The starting design was a 77-residue minibinder that laid a helix across the β-sheet of its target, the ribonuclease P protein component from the PVC group, and paired a short strand with the sheet's edge. Nothing was tested at the bench: the structures and all effects on binding were computed predictions.

Target sequence: MSTRLPGAKYRSVFDSGRVLKGRLMSAWVVRKPDAGRQAGVVVSKKSFHDAVDRNRAKRIMREAFRLSVDQVPGDSDWVLVGRSSLRGKKVADVAAELRWMCGRC

Starting binder sequence: QPVEVDEEELEKALERFRRVLRRKGLSPGSALFPLLEAVFAYLYREAVAETGVTDPDAVFAYLGLDPDEDIEVFRVQ

In silico complex, binder last:
């Protein structure tokens, strides 16, 4: 565990959730009674230089999440941060990683 | 010597980020809203640690993150 923590104000959010580091994306997940399969997908110019690549990455992460609805807990909300390794991958690849993540939350 | 995050600058960056989240229709009372705030604060602090800059505009530029374009929020079901 790193001694350089996020600011104290936001540490409690991470204490009630999980961080899952996949090959294609990192995920922050919370399980709460008021969560309901909401997701934020985040792409950056640092990871995806071209706008076309960023738009595609957002689209395939969104579609993978929709395809995985049966495995996404109904009381979970997610933030998915795309990694550069996502370039050239397909919805099915992202869905497989998301299924793996769902088994760990 | 490590560069410490200026909490006032972080709050300025967060307020800008929150305005975008509200514009996307995300309720501050939802579980996703504080999760996005926490992820942003995490990324902000990492950027400061890597670069030594604390100015919000410089950090957004380093991350290459325009929240309006680069974040998409949705619900399934």
């Amino acid at each position: 565990m790193s001694t350089r923590l996020p600011g104290a104000k936001y540490r409690s959010v991470f204490d009630s959730g999980r961080v899952l580091k996949g090959r294609l994306m990192s995920a922050w997940v919370v399980r709460k009674p008021d969560a309901g399969r909401q997701a934020g997908v985040v792409v950056s110019k640092k990871s995806f230089h071209d706008a076309v690549d960023r738009n595609r990455a957002k689209r395939i992460m969104r579609e993978a999440f929709r395809l995985s609805v049966d495995q996404v807990p109904g009381d979970s909300d997610w933030v998915l941060v795309g990694r550069s390794s996502l370039r050239g991958k397909k919805v099915a690849d992202v869905a497989a990683e998301l299924r793996w993540m769902c088994g760990r939350c | 010597q490590p560069v410490e995050v200026d909490e006032e600058e972080l709050e300025k960056a967060l307020e800008r980020f929150r305005r975008v989240l509200r514009r996307k229709g995300l309720s501050p009372g939802s579980a996703l809203f504080p999760l996005l705030e926490a992820v942003f604060a995490y990324l902000y602090r990492e950027a400061v640690a890597e670069t030594g800059v604390t100015d919000p505009d410089a950090v957004f530029a380093y991350l290459g993150l325009d929240p309006d374009e680069d974040i998409e929020v949705f619900r399934v079901q």

On the binder's second helix, Leu35, Ala38, Val39 and Tyr42 covered a hydrophobic patch that included target Phe14, Trp28 and Val79. The binder's segment from Asp70 to Val76 made backbone hydrogen bonds with target Val43, Val41, Ala39 and Arg37, while its acidic side chains met nearby arginines. Each design was made by editing the best binder so far, called the template.

The first design, Glu37→Arg/Asp70→Lys, scored far below the template. Asp70 had formed a salt bridge with target Arg54; lysine kept the backbone bond to target Val43 but put a positive charge beside that arginine. Arg37 gave up the glutamate's packing on target Tyr10. Charge repulsion was a likely cause, although the edits were not separated.

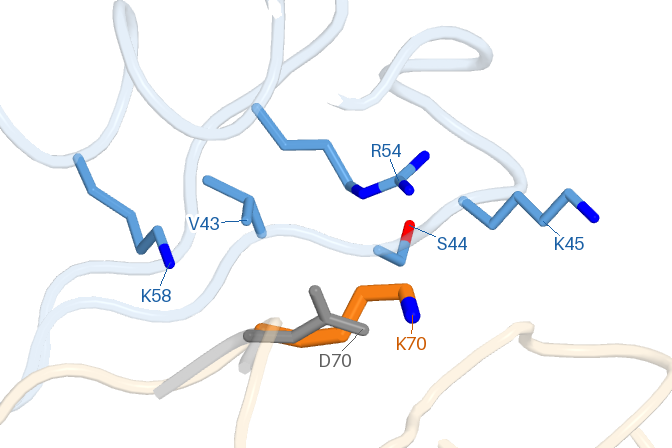
Asp70→Lys near target Val43, Lys45 and Arg54, with the old side chain gray, the new one orange and target residues blue. Only one of the repeated predictions is pictured each time, with dashes for its possible hydrogen bonds; some don't hold up in repeat predictions, and the text doesn't count them.

Leu26→Glu/Leu35→Thr/Gln77→Leu was predicted to weaken binding. Binder positions 26 and 77 had little contact before or after. Leu35, however, had reached target Trp28, Val30, Trp78 and Val79, and threonine reached only Val79. A shorter, partly polar side chain probably covered this hydrophobic surface poorly.

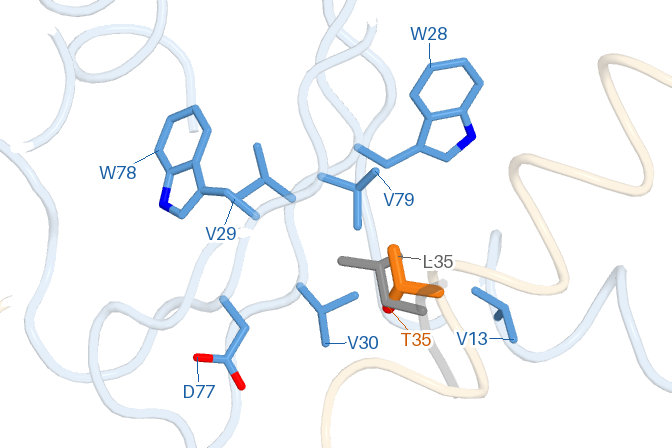
Leu35→Thr among target Trp28, Val30, Trp78 and Val79.

Leu32→Asn/Glu72→Asn brought a large predicted loss. Leu32 had rested against target Gln38, Ala39 and Asp77, whereas asparagine held only Gln38, and the neighbouring binder Ala31 lost its packing too. At position 72, a salt bridge to target Arg62 became a hydrogen bond from a neutral amide. Both poorer packing and weaker charge attraction may have contributed.

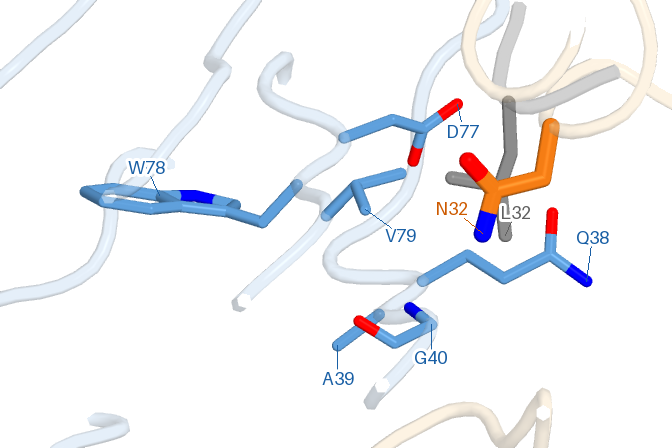
Leu32→Asn beside target Gln38, Ala39 and Asp77.

With Arg45→Glu/Asp66→Asn, predicted binding was stronger, and this design became the template. Arg45 had leaned on target Pro6, while glutamate only brushed Pro6 and Gly7. Asn66 grazed target Lys45, and binder Glu11 gained a hydrogen bond to target Tyr10. These light contacts explained little. Removing a positive charge near a basic target may have helped, but neither edit could be credited alone.

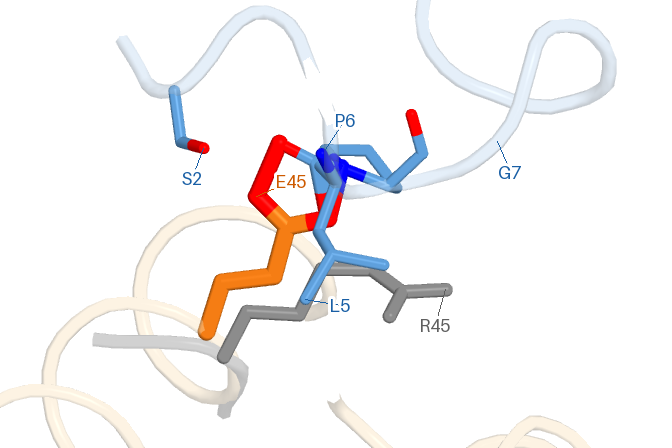
Arg45→Glu near target Leu5, Pro6 and Gly7.

The single edit Gly64→Asp made predicted affinity much lower. The loop kept its backbone bond to target Lys45, and the aspartate lay against that residue, but binder Asp70 lost a salt bridge to the same lysine and binder Tyr62 lost its hydrogen bond to target Lys46. Glycine permits backbone angles that other residues resist, so the edit may have distorted the loop despite offering a complementary charge.

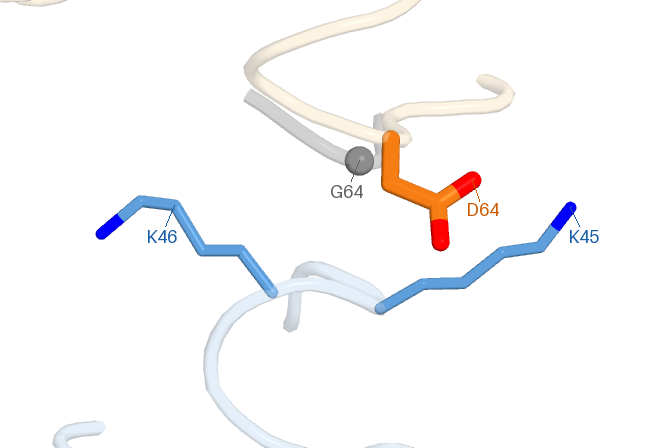
Gly64→Asp next to target Lys45 and Lys46.

Arg18→Trp, in the first helix, gave a predicted loss. The arginine had hydrogen-bonded to target Tyr10, which the tryptophan scarcely reached. A rigid aromatic ring apparently could not stand in for a long, flexible hydrogen-bond donor.

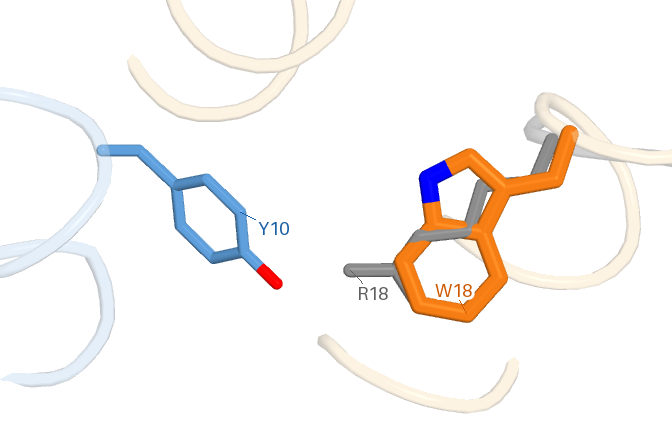
Arg18→Trp with target Tyr10.

Predicted binding was far weaker after Tyr62→Asp/Leu63→Gln/Val76→Trp. Asp62 lost the tyrosine's packing and hydrogen bond with target Lys46, and position 63 remained marginal. Trp76 touched the same target residues as valine, namely Arg37, Phe65, Arg66 and Val69, while binder Arg75 lost its bond to the backbone of target Gly36. The extra bulk found no new partners and may have crowded the end of the strand.

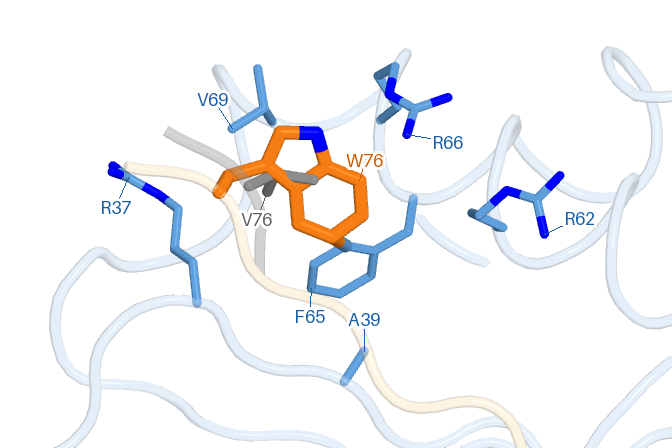
Val76→Trp among target Arg37, Phe65, Arg66 and Val69.

Pro34→Gln scored above the template and was carried forward. Proline, early in the second helix, had only grazed target Val13, whereas glutamine formed a hydrogen bond to target Lys32. The predicted gain could have come from that bond, or from freeing the helical backbone of proline's ring.

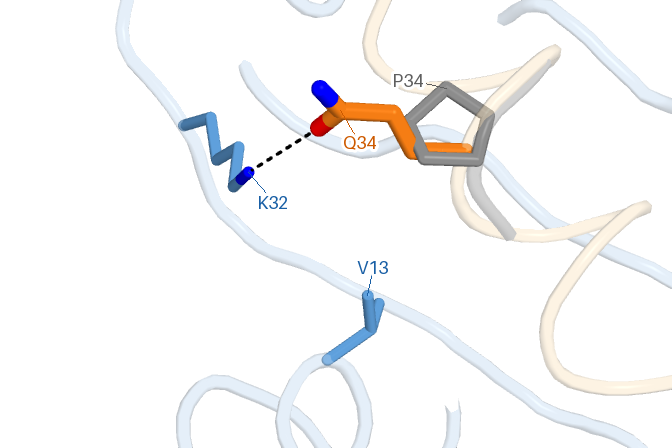
Pro34→Gln with target Val13 and Lys32.

For Glu37→Asp/Phe74→Val, predicted affinity was lower. Asp37 gained a hydrogen bond to target Tyr10 as binder Glu11 lost its own. Val74 preserved the strand pairing and touched target Arg62, Phe65 and Arg66, but no longer packed against Ala39 and Val41. The phenyl ring probably filled the space between the target's strand and helix more fully.

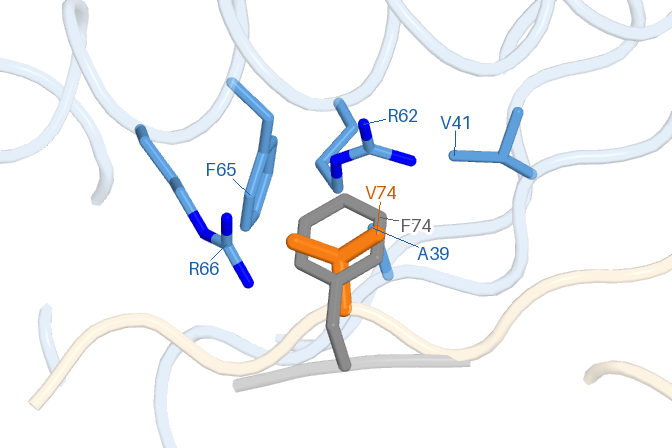
Phe74→Val among target Ala39, Val41, Arg62 and Phe65.

Asp55→Asn left predicted binding essentially unchanged, and the template was kept. This loop position had no lasting contact with the target in either form, so its charge seemed to matter little.

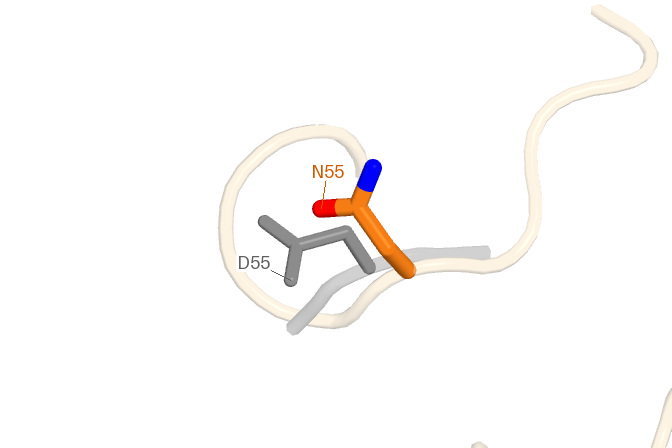
Asp55→Asn, with no target residue close enough to draw.

Leu10→Phe/Gln34→Thr scored about level with the template and was not adopted. Phe10 kept the contact with target Pro6 and added Tyr10, but binder Glu11 lost its links to target Lys9 and Tyr10. Thr34 exchanged the hydrogen bond to target Lys32 for packing on Val13. Either gains and losses cancelled, or the glutamine's bond was dispensable once proline was gone.

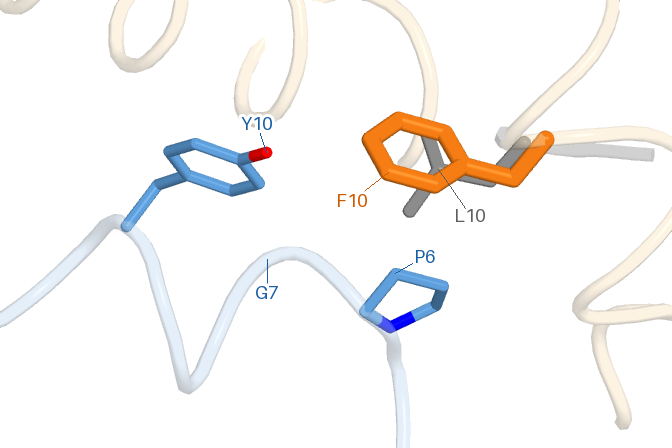
Leu10→Phe near target Pro6, Gly7 and Tyr10.

Ala58→Gly made no appreciable difference to predicted affinity, so alanine stayed. Neither residue engaged the target from this site in the third helix. Glycine tends to destabilize helices, but no such cost was evident here.

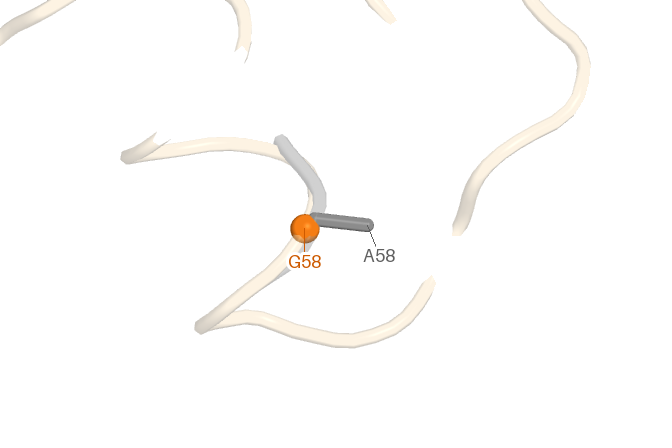
Ala58→Gly, with no target residue within drawing range.

After Glu45→Trp, predicted binding was about the same, and the edit was set aside. In the current template, Glu45 touched target Leu5, hydrogen-bonded to the backbone of Gly7 and formed a salt bridge with Arg11. Tryptophan instead lay along target Arg4, Leu5 and Pro6 and bonded to the Arg4 backbone. This end of the target seemed to accept aromatic packing in place of charge pairing.

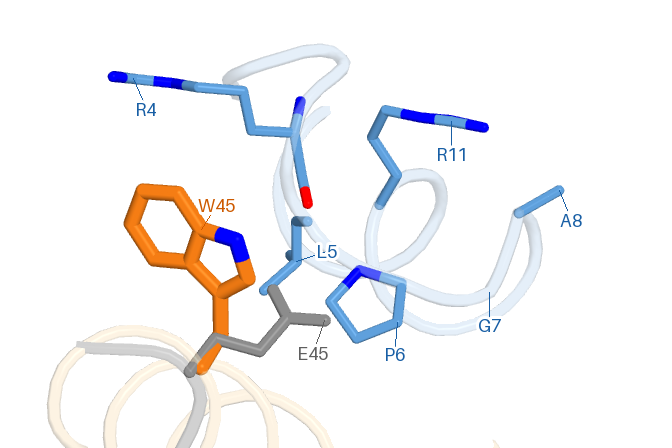
Glu45→Trp beside target Arg4, Leu5, Pro6, Gly7 and Arg11.

Tyr62→Asp/Glu69→Met scored below the template. Asp62 replaced the tyrosine's hydrogen bond to target Lys46 with a salt bridge, and Met69 kept the backbone bond to target Lys58, so the contacts did not explain the result. Both designs carrying Asp62 showed predicted losses, which suggested a preference for tyrosine, though that edit was never made alone.

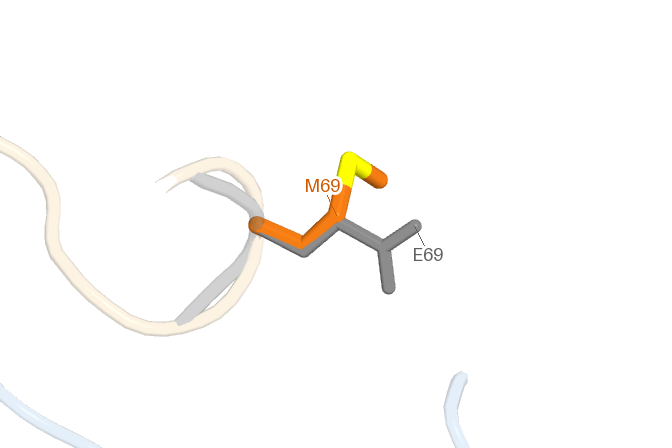
Glu69→Met, with no target residue near enough to appear.

Val20→Ser/Ala41→Val/Leu43→Phe was predicted to strengthen binding, and all three edits entered the template. Position 20 stayed off the interface, and Val41 sat on target Tyr10 as alanine had. Leu43 had made no consistent contact, but phenylalanine reached target Trp28 and Val81. Wider coverage of the hydrophobic sheet was a plausible explanation, although no design isolated it.

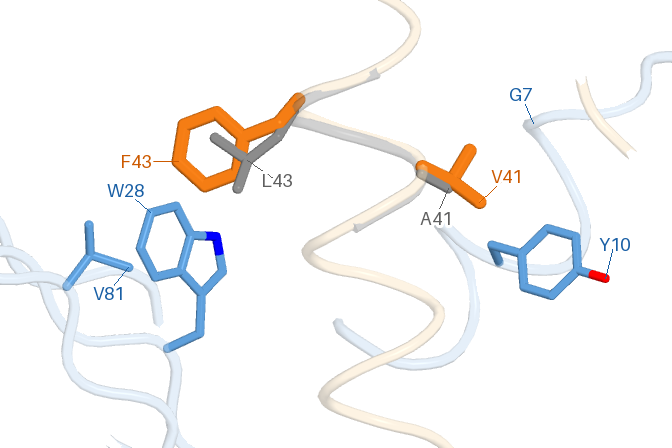
Ala41→Val/Leu43→Phe with target Gly7, Tyr10, Trp28 and Val81.

Glu7→Trp/Leu32→Asn/Val39→Lys produced a large predicted loss. The binder could not be placed reliably on the target, so its new contacts were unknown. In the template, Glu7 had touched target Pro6, Leu32 had lain against target Gln38, Ala39 and Asp77, and Val39 had nestled among target Phe14, Trp28 and Val79. Burying a lysine there would probably be costly, and Asn32 had already appeared in another large predicted loss.

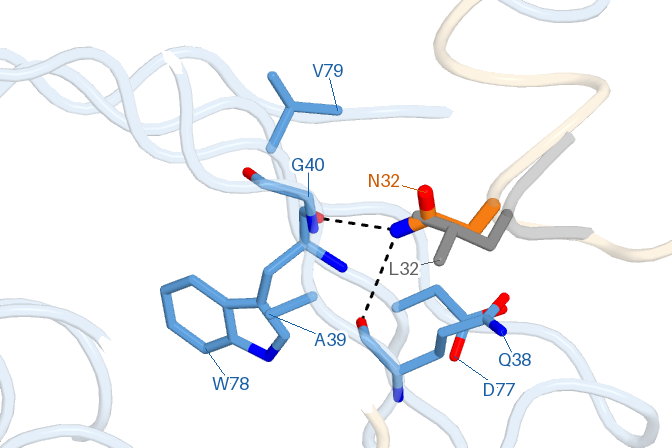
Leu32→Asn with target Gln38, Ala39, Asp77 and Val79.

Predicted binding was weaker with Leu10→Ile/Leu32→Ile/Phe74→Asn. Ile10 still met target Pro6, but Ile32 no longer reached target Ala39. Asn74 retained its backbone bond and its contact with target Arg62, yet lost the ring's packing on Ala39, Val41 and Phe65. As with valine at this position, strand pairing seemed unable to make up for a smaller side chain.

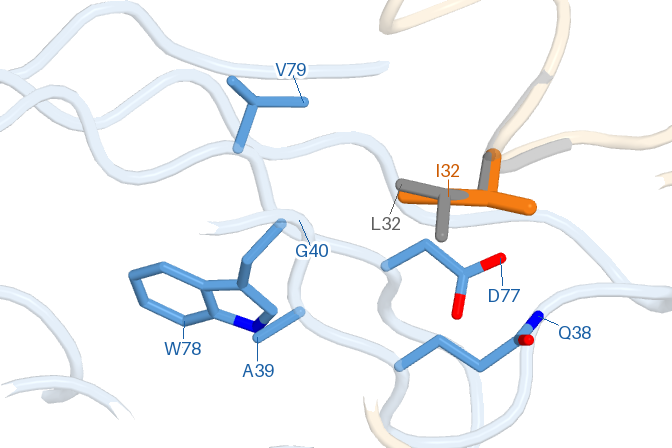
Leu32→Ile beside target Gln38, Ala39 and Asp77.

The best design overall carried Val20→Ser/Pro34→Gln/Ala41→Val/Leu43→Phe/Arg45→Glu/Asp66→Asn. Its predicted binding was far stronger than that of the starting design, and its interface was modelled with confidence.

Final binder sequence: QPVEVDEEELEKALERFRRSLRRKGLSPGSALFQLLEAVFVYFYEEAVAETGVTDPDAVFAYLGLNPDEDIEVFRVQ

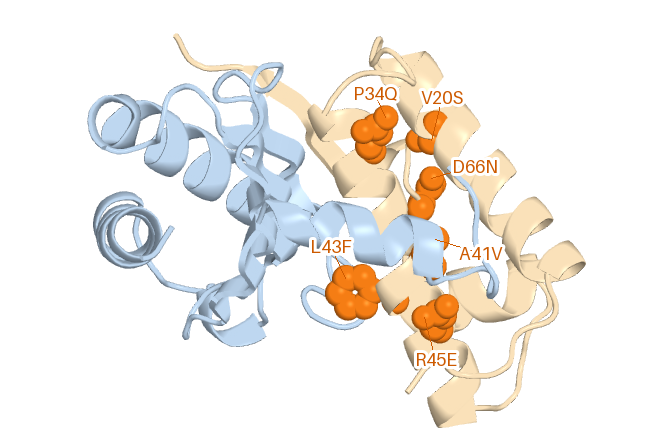
The whole final complex, with the target pale blue, the binder pale orange and side chains that differ from the start as orange spheres.

Against this target, the predictions favored a hydrophobic helix face joined to a well-packed edge strand. On the helix, binder Leu32 fitted beside target Gln38, Ala39 and Asp77, while Leu35, Val39 and Phe43 covered the patch around target Trp28. Along the strand, the preferred arrangement had an aromatic ring at binder position 74, a compact valine at 76, and acids at 70 and 72 facing target Arg54 and Arg62. Most of these preferences were inferred from combined edits. Single edits gave more direct support for glycine over aspartate at binder position 64, arginine over tryptophan at 18 and glutamine over proline at 34, while position 45 accepted glutamate or tryptophan. The changes to avoid, by these predictions, were polar or charged residues in the hydrophobic face, a positive charge beside target Arg54, small replacements for binder Tyr62 or Phe74, and added bulk that reached no new target surface.